# Minibinder interface notes: *Bavariicoccus seileri* polysaccharide pyruvyl transferase family protein

Target sequence, possibly one domain of the protein: MLAPKLIEEGLANNKKYKVAIIPHFKEQNHSFFAQLAKELDGSKLIDLRDEPHHVVEQIAQSELVISSSLHGLIVADSFRVPNLHLVVTNKLLGDGFKFDDYYSAYGLSHEYISFDEINDISKIPEMINNSYRITDEMVSEMQKNMIEAFPFNKDEGE

Starting minibinder, 64 residues: SKSPEEKQLELGAFVYKNVKNKEDAKKLLKIFKKKEKKARDEKDKEDTIIYARTVGLLEWLINN

This is the structural model for those sequences.
Amino acid sequence: MLAPKLIEEGLANNKKYKVAIIPHFKEQNHSFFAQLAKELDGSKLIDLRDEPHHVVEQIAQSELVISSSLHGLIVADSFRVPNLHLVVTNKLLGDGFKFDDYYSAYGLSHEYISFDEINDISKIPEMINNSYRITDEMVSEMQKNMIEAFPFNKDEGE
Amino acid sequence: SKSPEEKQLELGAFVYKNVKNKEDAKKLLKIFKKKEKKARDEKDKEDTIIYARTVGLLEWLINN
């Protein structure tokens, strides 16, 4: 029982990168990602076509994620790494529906930012954290409301 | 009791540790799809999200 928690905490606490930059594979060479990798200190440009365990490890070892790939966002969420959807092109037609499916299926809002809306790359860590906190707050509030509505404790005071 | 964050991290670590190939991922995918459906049918939004993320991780491992 205790050992699994220590393994979990070790993976989560072994941070090597401040921001993982995760392009969709069709966008791997888009100039904005190269700019991010150059200008964000402590960033790591990730290629989702690399060996899968290595990709997962890199994402889990990141404090923050910005990704134009749905898979990058899903992996980040699986390790509770704060993340933000970045849009750089509209050539991923149909992928917008996949993003909406992912978020709406769980009652979450789908928030993203277009690359041309970013005036100051140094603000990206703040943008990621703000987006992620809002999402966590929404989920936590729904859970709290369910507990408070529990009939034994609150059936009259609701 | 375990927080949703702790539960998600445990499942992510479990997949990372125990999935060595696509066959492993396929076996676990069947299990977690059932857990997701059950959580969704029971309207447990917290577990639904957690299991859906785990399913997405496994599907990615199968296809890459």

Every statement about binding on this page was inferred from computed structures; nothing was measured.

## Contacts around R80, Y102 and I74

The first mutant carried Q8R. In the starting design, Q8 sat on the binder's helix 1 and packed against S78 and R80 of the target. The mutation is predicted to weaken binding, and the starting design remained the current lead. R8 could not be placed with confidence, so it has no reliable contacts to describe. A likely reason is charge: the mutation put a second positive side chain where the target already presents R80.

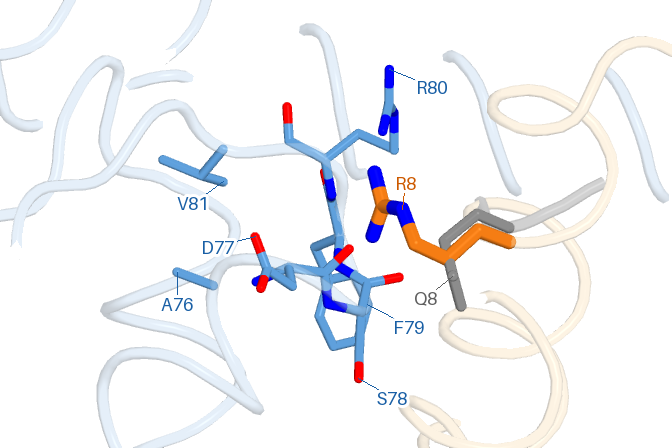
Q8R on the binder, with the old side chain in gray, the new one in orange and target residues A76, D77, S78, F79, R80 and V81 in blue. In every panel, a dashed line is a polar contact in that particular model; some don't hold up in repeat predictions, and the text doesn't count them.

The next mutant carried A52L. A52 lay on helix 3 of the binder and made no steady contact with the target. Predicted affinity was far higher with leucine, and A52L was carried forward in the current lead. L52 packed against the target's Y102, and the binder's pose shifted, with binder E46 now packing against Q143. The gain probably owes something to the larger nonpolar side chain, which could cover part of an aromatic residue that alanine left alone.

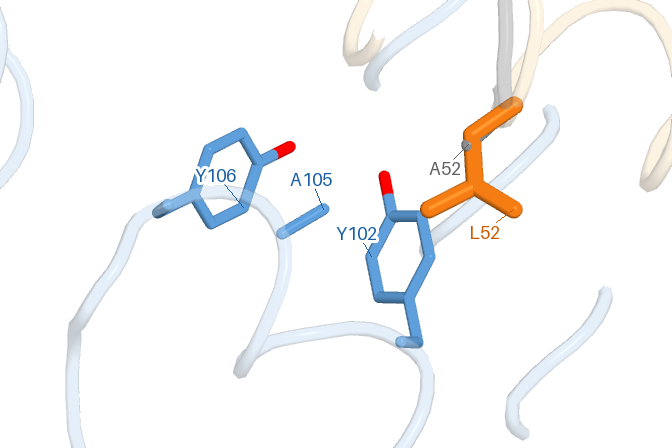
A52L on the binder, beside target residues Y102, A105 and Y106.

G56A was tested on that lead. G56, also on helix 3, came only marginally within reach of the target's H71 and I74. The mutation is predicted to be very harmful, so glycine was kept. A56 did pack against I74, but other contacts disappeared: E46 with Q143, R53's hydrogen bond to Y106, and W60 with L48. Perhaps there was too little room here for even one extra methyl group, so that the new contact cost more than it gave.

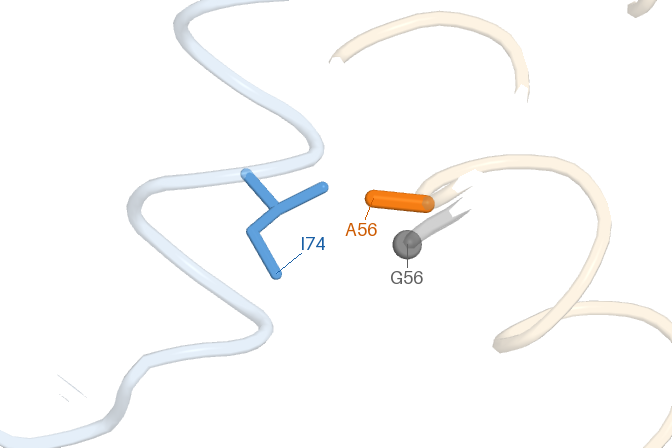
G56A on the binder, beside target residue I74.

L9E changed a helix 1 leucine that packed against F79 and R80 of the target. It is predicted to weaken binding greatly, and L9 stayed in the current lead. E9 had no dependable placement. Glutamate might have been expected to suit R80, but a charged side chain is a poor match for the nonpolar ring of F79, which may have mattered more.

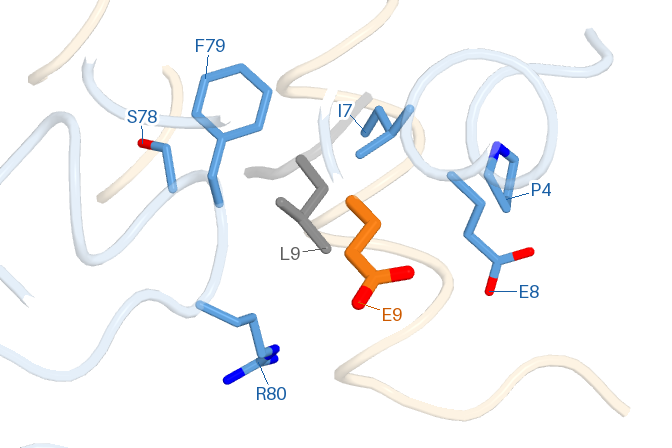
L9E on the binder, beside target residues P4, I7, E8, S78, F79 and R80.

## From M142 to the patch around H71

K45P fell on helix 3, where K45 made no more than a slight contact with the target's M142. Predicted affinity was much lower, and the current lead kept its lysine. No trustworthy binding arrangement emerged for the mutant. Since so little contact was at stake, the likelier problem was the helix itself: proline fits poorly inside a helix and may have disturbed the residues around it.

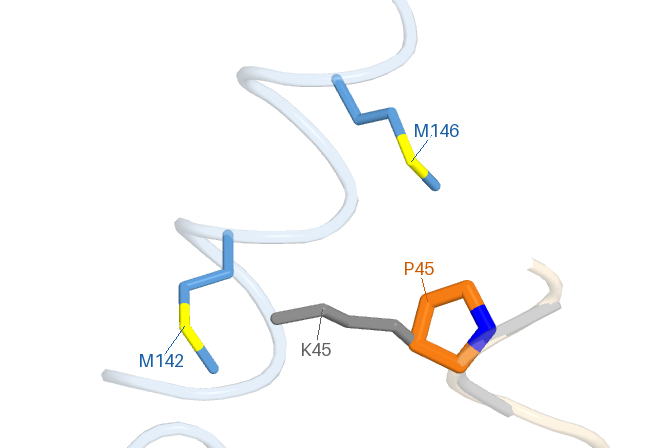
K45P on the binder, beside target residues M142 and M146.

G12T was on helix 1, at a glycine that just grazed S78 and F79 of the target. This mutation, too, is predicted to be very harmful, and G12 was retained. The modelled position of T12 was not reliable. Threonine is bulkier than glycine and branched close to the backbone, so it may have crowded a place where the helix ran near the target.

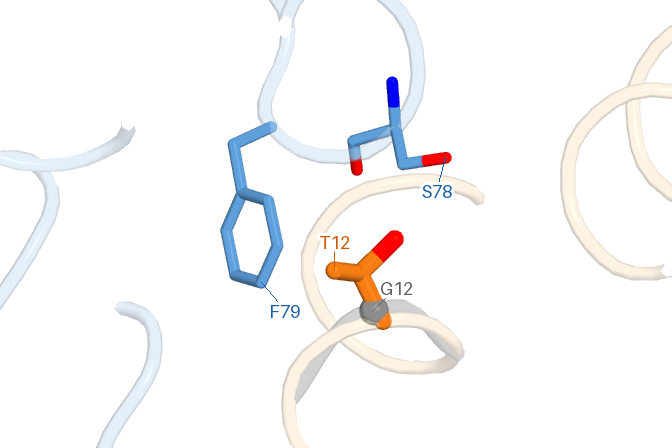
G12T on the binder, beside target residues S78 and F79.

W60K replaced a tryptophan on helix 3 that packed against L48, P52, V55, V56 and H71, a broad and mostly nonpolar patch of the target. Lysine is predicted to weaken binding severely, and W60 stayed. The prediction gave K60 no confident location. A flexible, positively charged chain probably could not stand in for a large aromatic one among these residues.

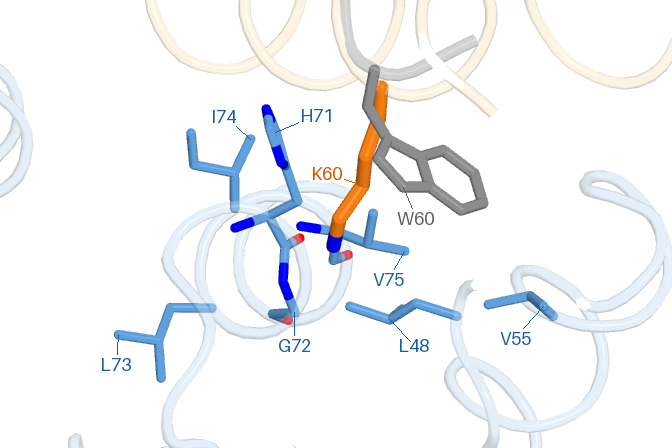
W60K on the binder, beside target residues L48, V55, H71, G72, L73, I74 and V75.

N18F lay near the end of helix 1, where N18 had no steady contact with the target. Predicted affinity fell by a wide margin, and asparagine remained in the current lead. The modelled interface was too uncertain to show what F18 would touch. The contacts do not explain this result, because the original side chain had none to lose.

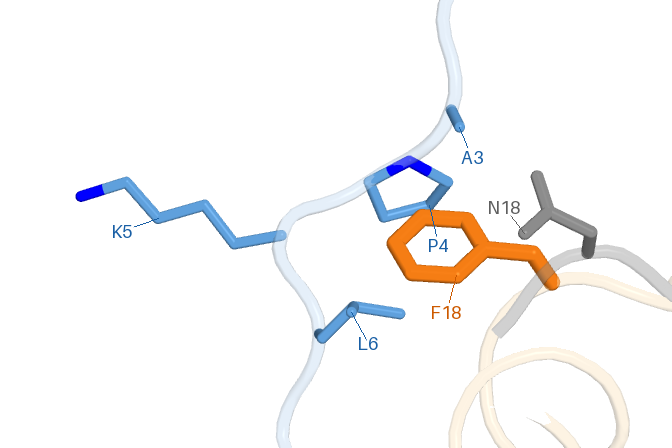
N18F on the binder, beside target residues A3, P4, K5 and L6.

W60S returned to the tryptophan on helix 3 and its patch of L48, P52, V55, V56 and H71. The serine mutant had far lower predicted affinity, so the current lead was again unchanged. S60 could not be positioned with confidence. Serine carries no charge, which suggests that charge was not the only difficulty with lysine; a small polar side chain would also leave most of this nonpolar patch uncovered.

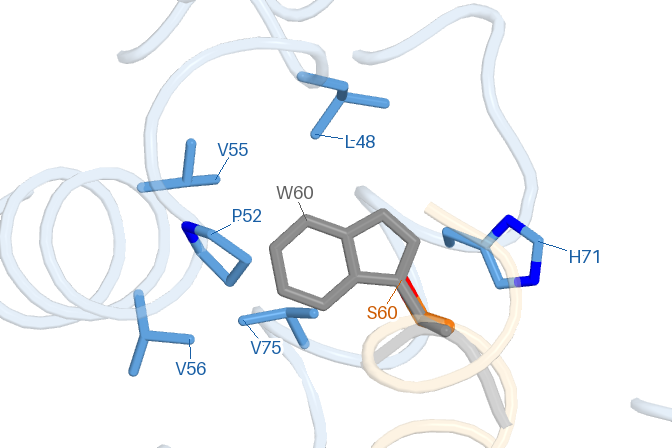
W60S on the binder, beside target residues L48, P52, V55, V56, H71 and V75.

## The D77 and Y102 site, and the H53 to V56 patch

R53K concerned a helix 3 arginine with several roles. In the current lead, R53 formed a salt bridge with the target's D77, packed against D77, Y102 and Y106, and hydrogen-bonded to both tyrosines, although the target's like-charged R80 was close by. Lysine is predicted to be very harmful, and R53 was kept. K53 had no well-defined pose. Because lysine is also positively charged, charge alone seems not to be enough; arginine's larger head group, with more hydrogen-bonding capacity, probably mattered.

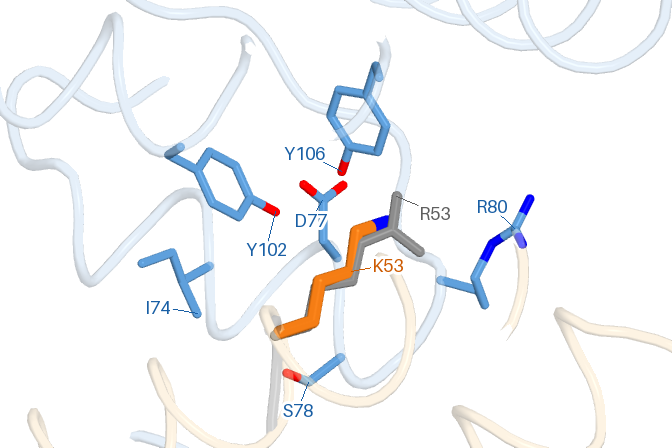
R53K on the binder, beside target residues I74, D77, S78, R80, Y102 and Y106.

L52F revisited the helix 3 position where leucine now packed against Y102. The phenylalanine mutant had lower predicted affinity, and L52 was retained. F52 still packed against Y102, but the pose shifted and three contacts elsewhere were lost: L9 with R80, E46 with Q143, and I49 with A105. The bulkier ring may have fitted this spot less well, at the expense of its neighbors.

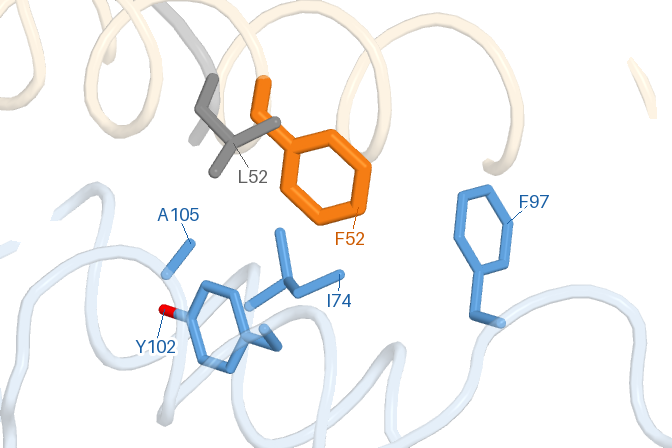
L52F on the binder, beside target residues I74, F97, Y102 and A105.

Y16L was on helix 1. The side chain of Y16 packed against the target's I7, L11, H53 and V56, while its backbone formed a hydrogen bond to H53. The mutation is predicted to weaken binding greatly, and tyrosine stayed in the current lead. L16 kept the backbone hydrogen bond and the packing on H53 and V56, and it added F79, but it lost I7 and L11. The pose also shifted, and Q8 and E46 lost their contacts with R80 and Q143. Leucine is nonpolar yet smaller than tyrosine and has no ring, so it may have filled this site incompletely.

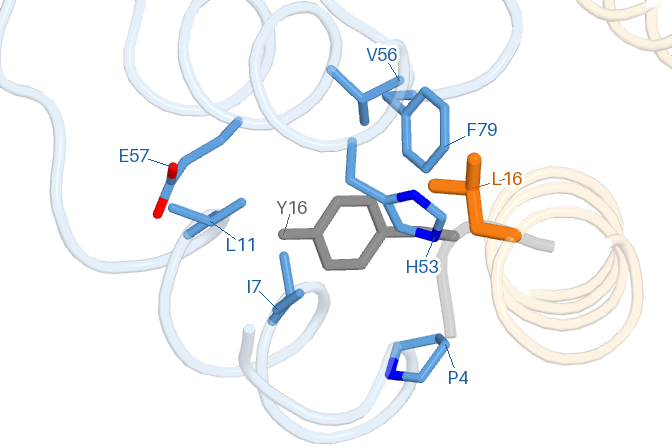
Y16L on the binder, beside target residues P4, I7, L11, H53, V56, E57 and F79.

W60F exchanged one aromatic residue for another at the helix 3 position facing L48, P52, V55, V56 and H71. It is predicted to strengthen binding, and F60 entered the current lead alongside L52. F60 kept all five of those contacts and added V75. The pose shifted: E5 gained a salt bridge with R80, the backbone of R53 a hydrogen bond to S78, and L57 packing on V56. In exchange, E46 lost Q143, I49 lost A105, and R53 lost its hydrogen bond to Y106. A smaller aromatic ring may have settled better into the nonpolar patch, although changes elsewhere could have contributed.

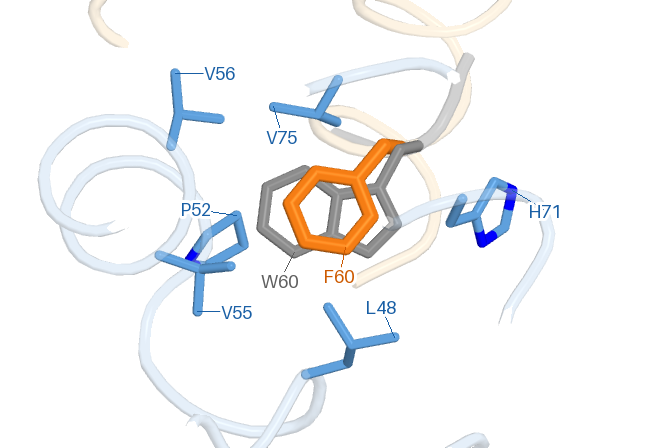
W60F on the binder, beside target residues L48, P52, V55, V56, H71 and V75.

## Helix 1 near R80, helix 3 near P52, and the loop at H53

E6D shortened an acidic side chain on helix 1 that had made no steady contact with the target. Predicted affinity was lower, and E6 was kept. D6 formed a salt bridge with R80, but the pose shifted, Q8 no longer packed on R80, and the backbone hydrogen bond from R53 to S78 was gone. One new charge pair apparently did not make up for the rearrangement around it.

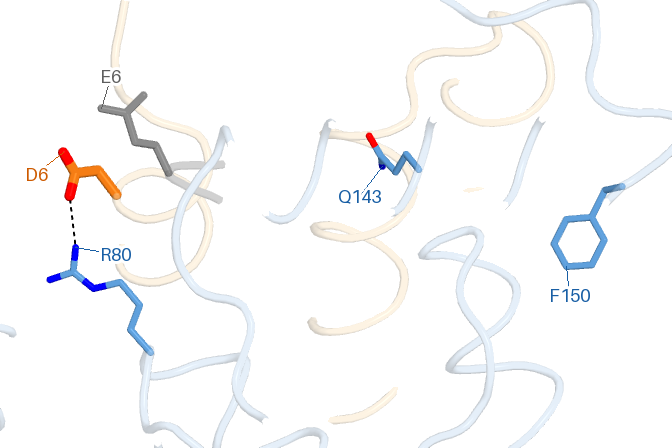
E6D on the binder, beside target residues R80, Q143 and F150.

R53K was then made in the current lead containing F60. Here R53 still packed against D77 and Y102, formed the salt bridge with D77, and hydrogen-bonded to Y102; its backbone also hydrogen-bonded to S78, and R80 remained nearby. The mutation is again predicted to be very harmful, so arginine was retained. As before, K53 had no reliable placement. The same result in a changed setting supports the inference that this site calls for arginine's head group as well as its positive charge.

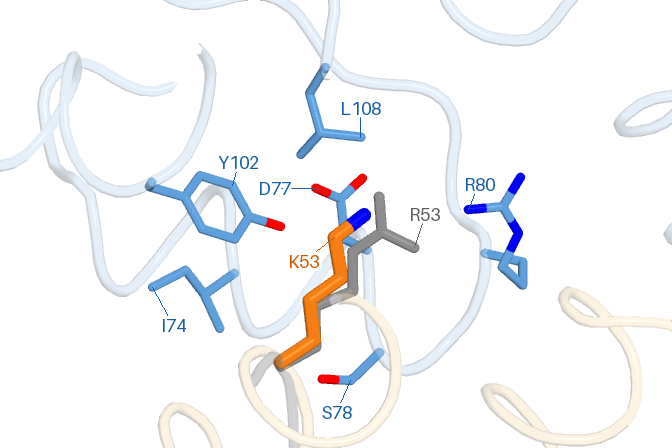
R53K on the binder containing F60, beside target residues I74, D77, S78, R80, Y102 and L108.

L61F was next to F60 on helix 3, at a leucine that packed against the target's P52. The mutation is predicted to be helpful, and F61 was carried forward with L52 and F60. F61 still packed on P52 and also reached H53 and V56, while L57 lost its contact with V56. The larger aromatic side chain probably covered more of this nonpolar surface.

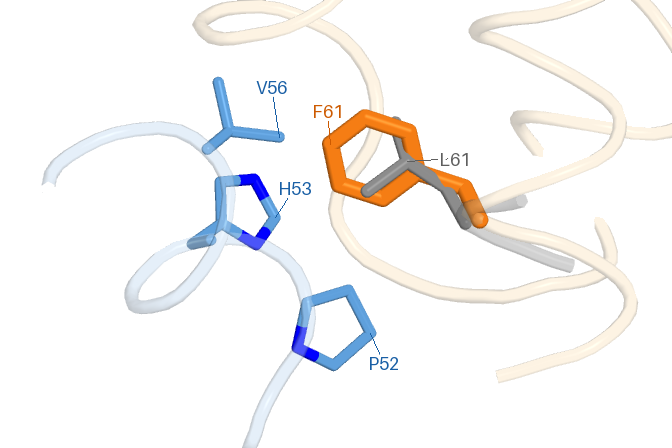
L61F on the binder, beside target residues P52, H53 and V56.

V19P fell in the loop after helix 1, where the backbone of V19 formed a hydrogen bond to the target's H53. Proline is predicted to weaken binding severely, and V19 stayed. The mutant's interface was not resolved with any confidence. Proline restricts the backbone and lacks its usual N–H group, so it may have upset the local shape on which the contact with H53 depended.

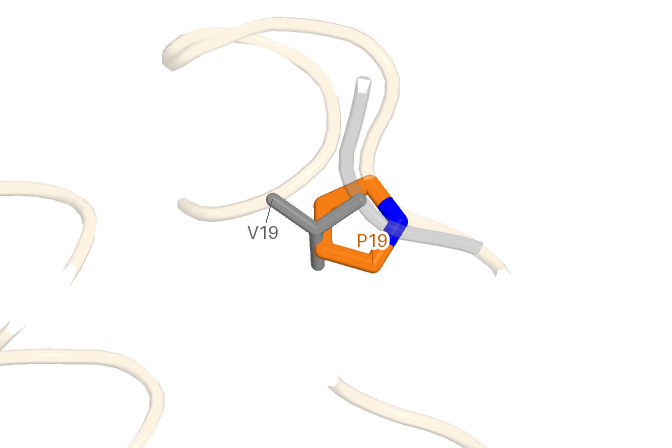
V19P in the binder's loop, with no target residue close enough to be drawn.

L9T came back to the helix 1 leucine, which in the current lead packed against E8, F79 and R80. Predicted affinity was lower with threonine, and L9 was kept. T9 held on to F79 and R80 but lost E8, and A13 also stopped packing on E8. Threonine is smaller and more polar than leucine, which would reduce nonpolar cover here.

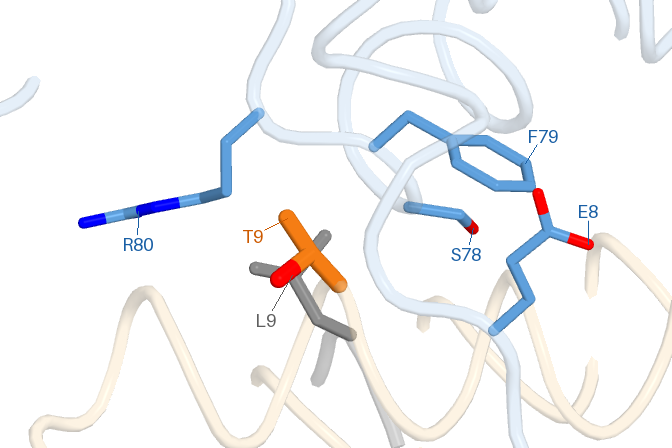
L9T on the binder, beside target residues E8, S78, F79 and R80.

E10D shortened another acidic side chain on helix 1, one that had only brushed against the target's E8. The mutation is predicted to be very harmful, and E10 remained. D10 made only faint contacts, with L6, I7, S78, F79 and Q143. The pose shifted: R53 gained a side-chain hydrogen bond to the backbone of D77, but Q8 lost S78 and R80, and L9 lost F79. Those losses fit a weaker interface, though the contacts do not show why so small a change would cause them.

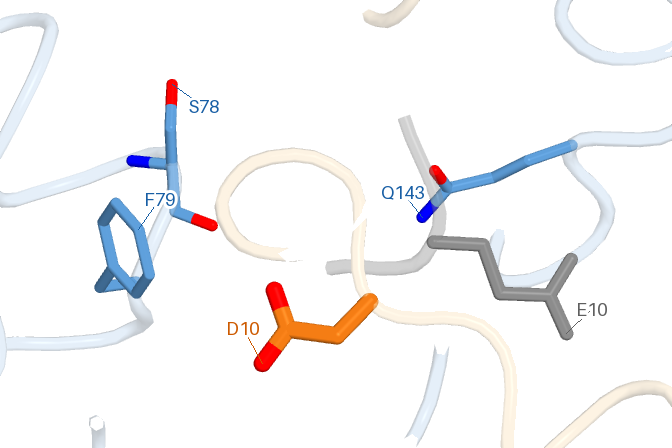
E10D on the binder, beside target residues S78, F79 and Q143.

## The best design

The best design overall was the mutant with A52L + W60F + L61F, whose predicted affinity was far higher than that of the starting design: SKSPEEKQLELGAFVYKNVKNKEDAKKLLKIFKKKEKKARDEKDKEDTIIYLRTVGLLEFFINN

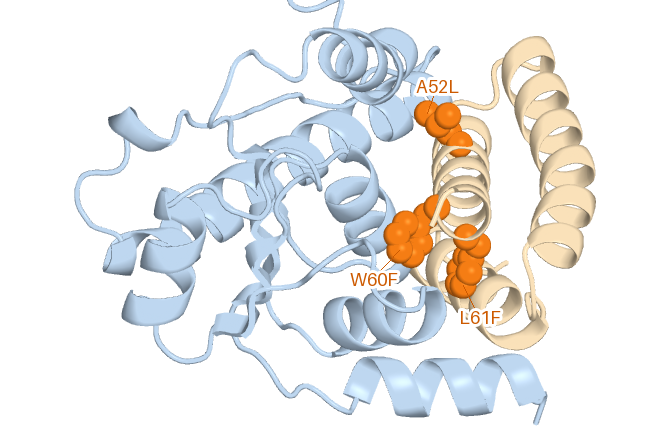
The whole final complex, with the target in pale blue, the binder in pale orange, and the side chains that differ from the start shown as orange spheres.

## What this target wants from a binder

The predictions favor aromatic side chains on helix 3 against the target's nonpolar patch. At position 60, phenylalanine did better than tryptophan among L48, P52, V55, V56, H71 and V75, while lysine and serine did much worse. At position 61, phenylalanine improved on leucine beside P52, H53 and V56. Bigger was not always better, however: at position 52, leucine facing Y102 was favored over both alanine and phenylalanine.

Position 53 appears to need arginine, which pairs with D77 and packs on Y102; lysine failed in both settings tried. On helix 1, the predictions favor leucine at position 9 against F79 and R80, with threonine worse and glutamate much worse, and tyrosine at position 16 against H53 and V56. Uncharged Q8 looks safer than arginine beside R80.

Several positions seem to matter for shape more than for contact. The predictions favor keeping glycine at 12 and 56, and avoiding proline at 45 in helix 3 and at 19 in the loop that meets H53. They also favor leaving E6, E10 and N18 alone, although the reasons are less clear, especially for N18. A new contact was no guarantee of a gain: G56A and E6D each added one and were still predicted to bind less well, so the whole interface has to be judged together.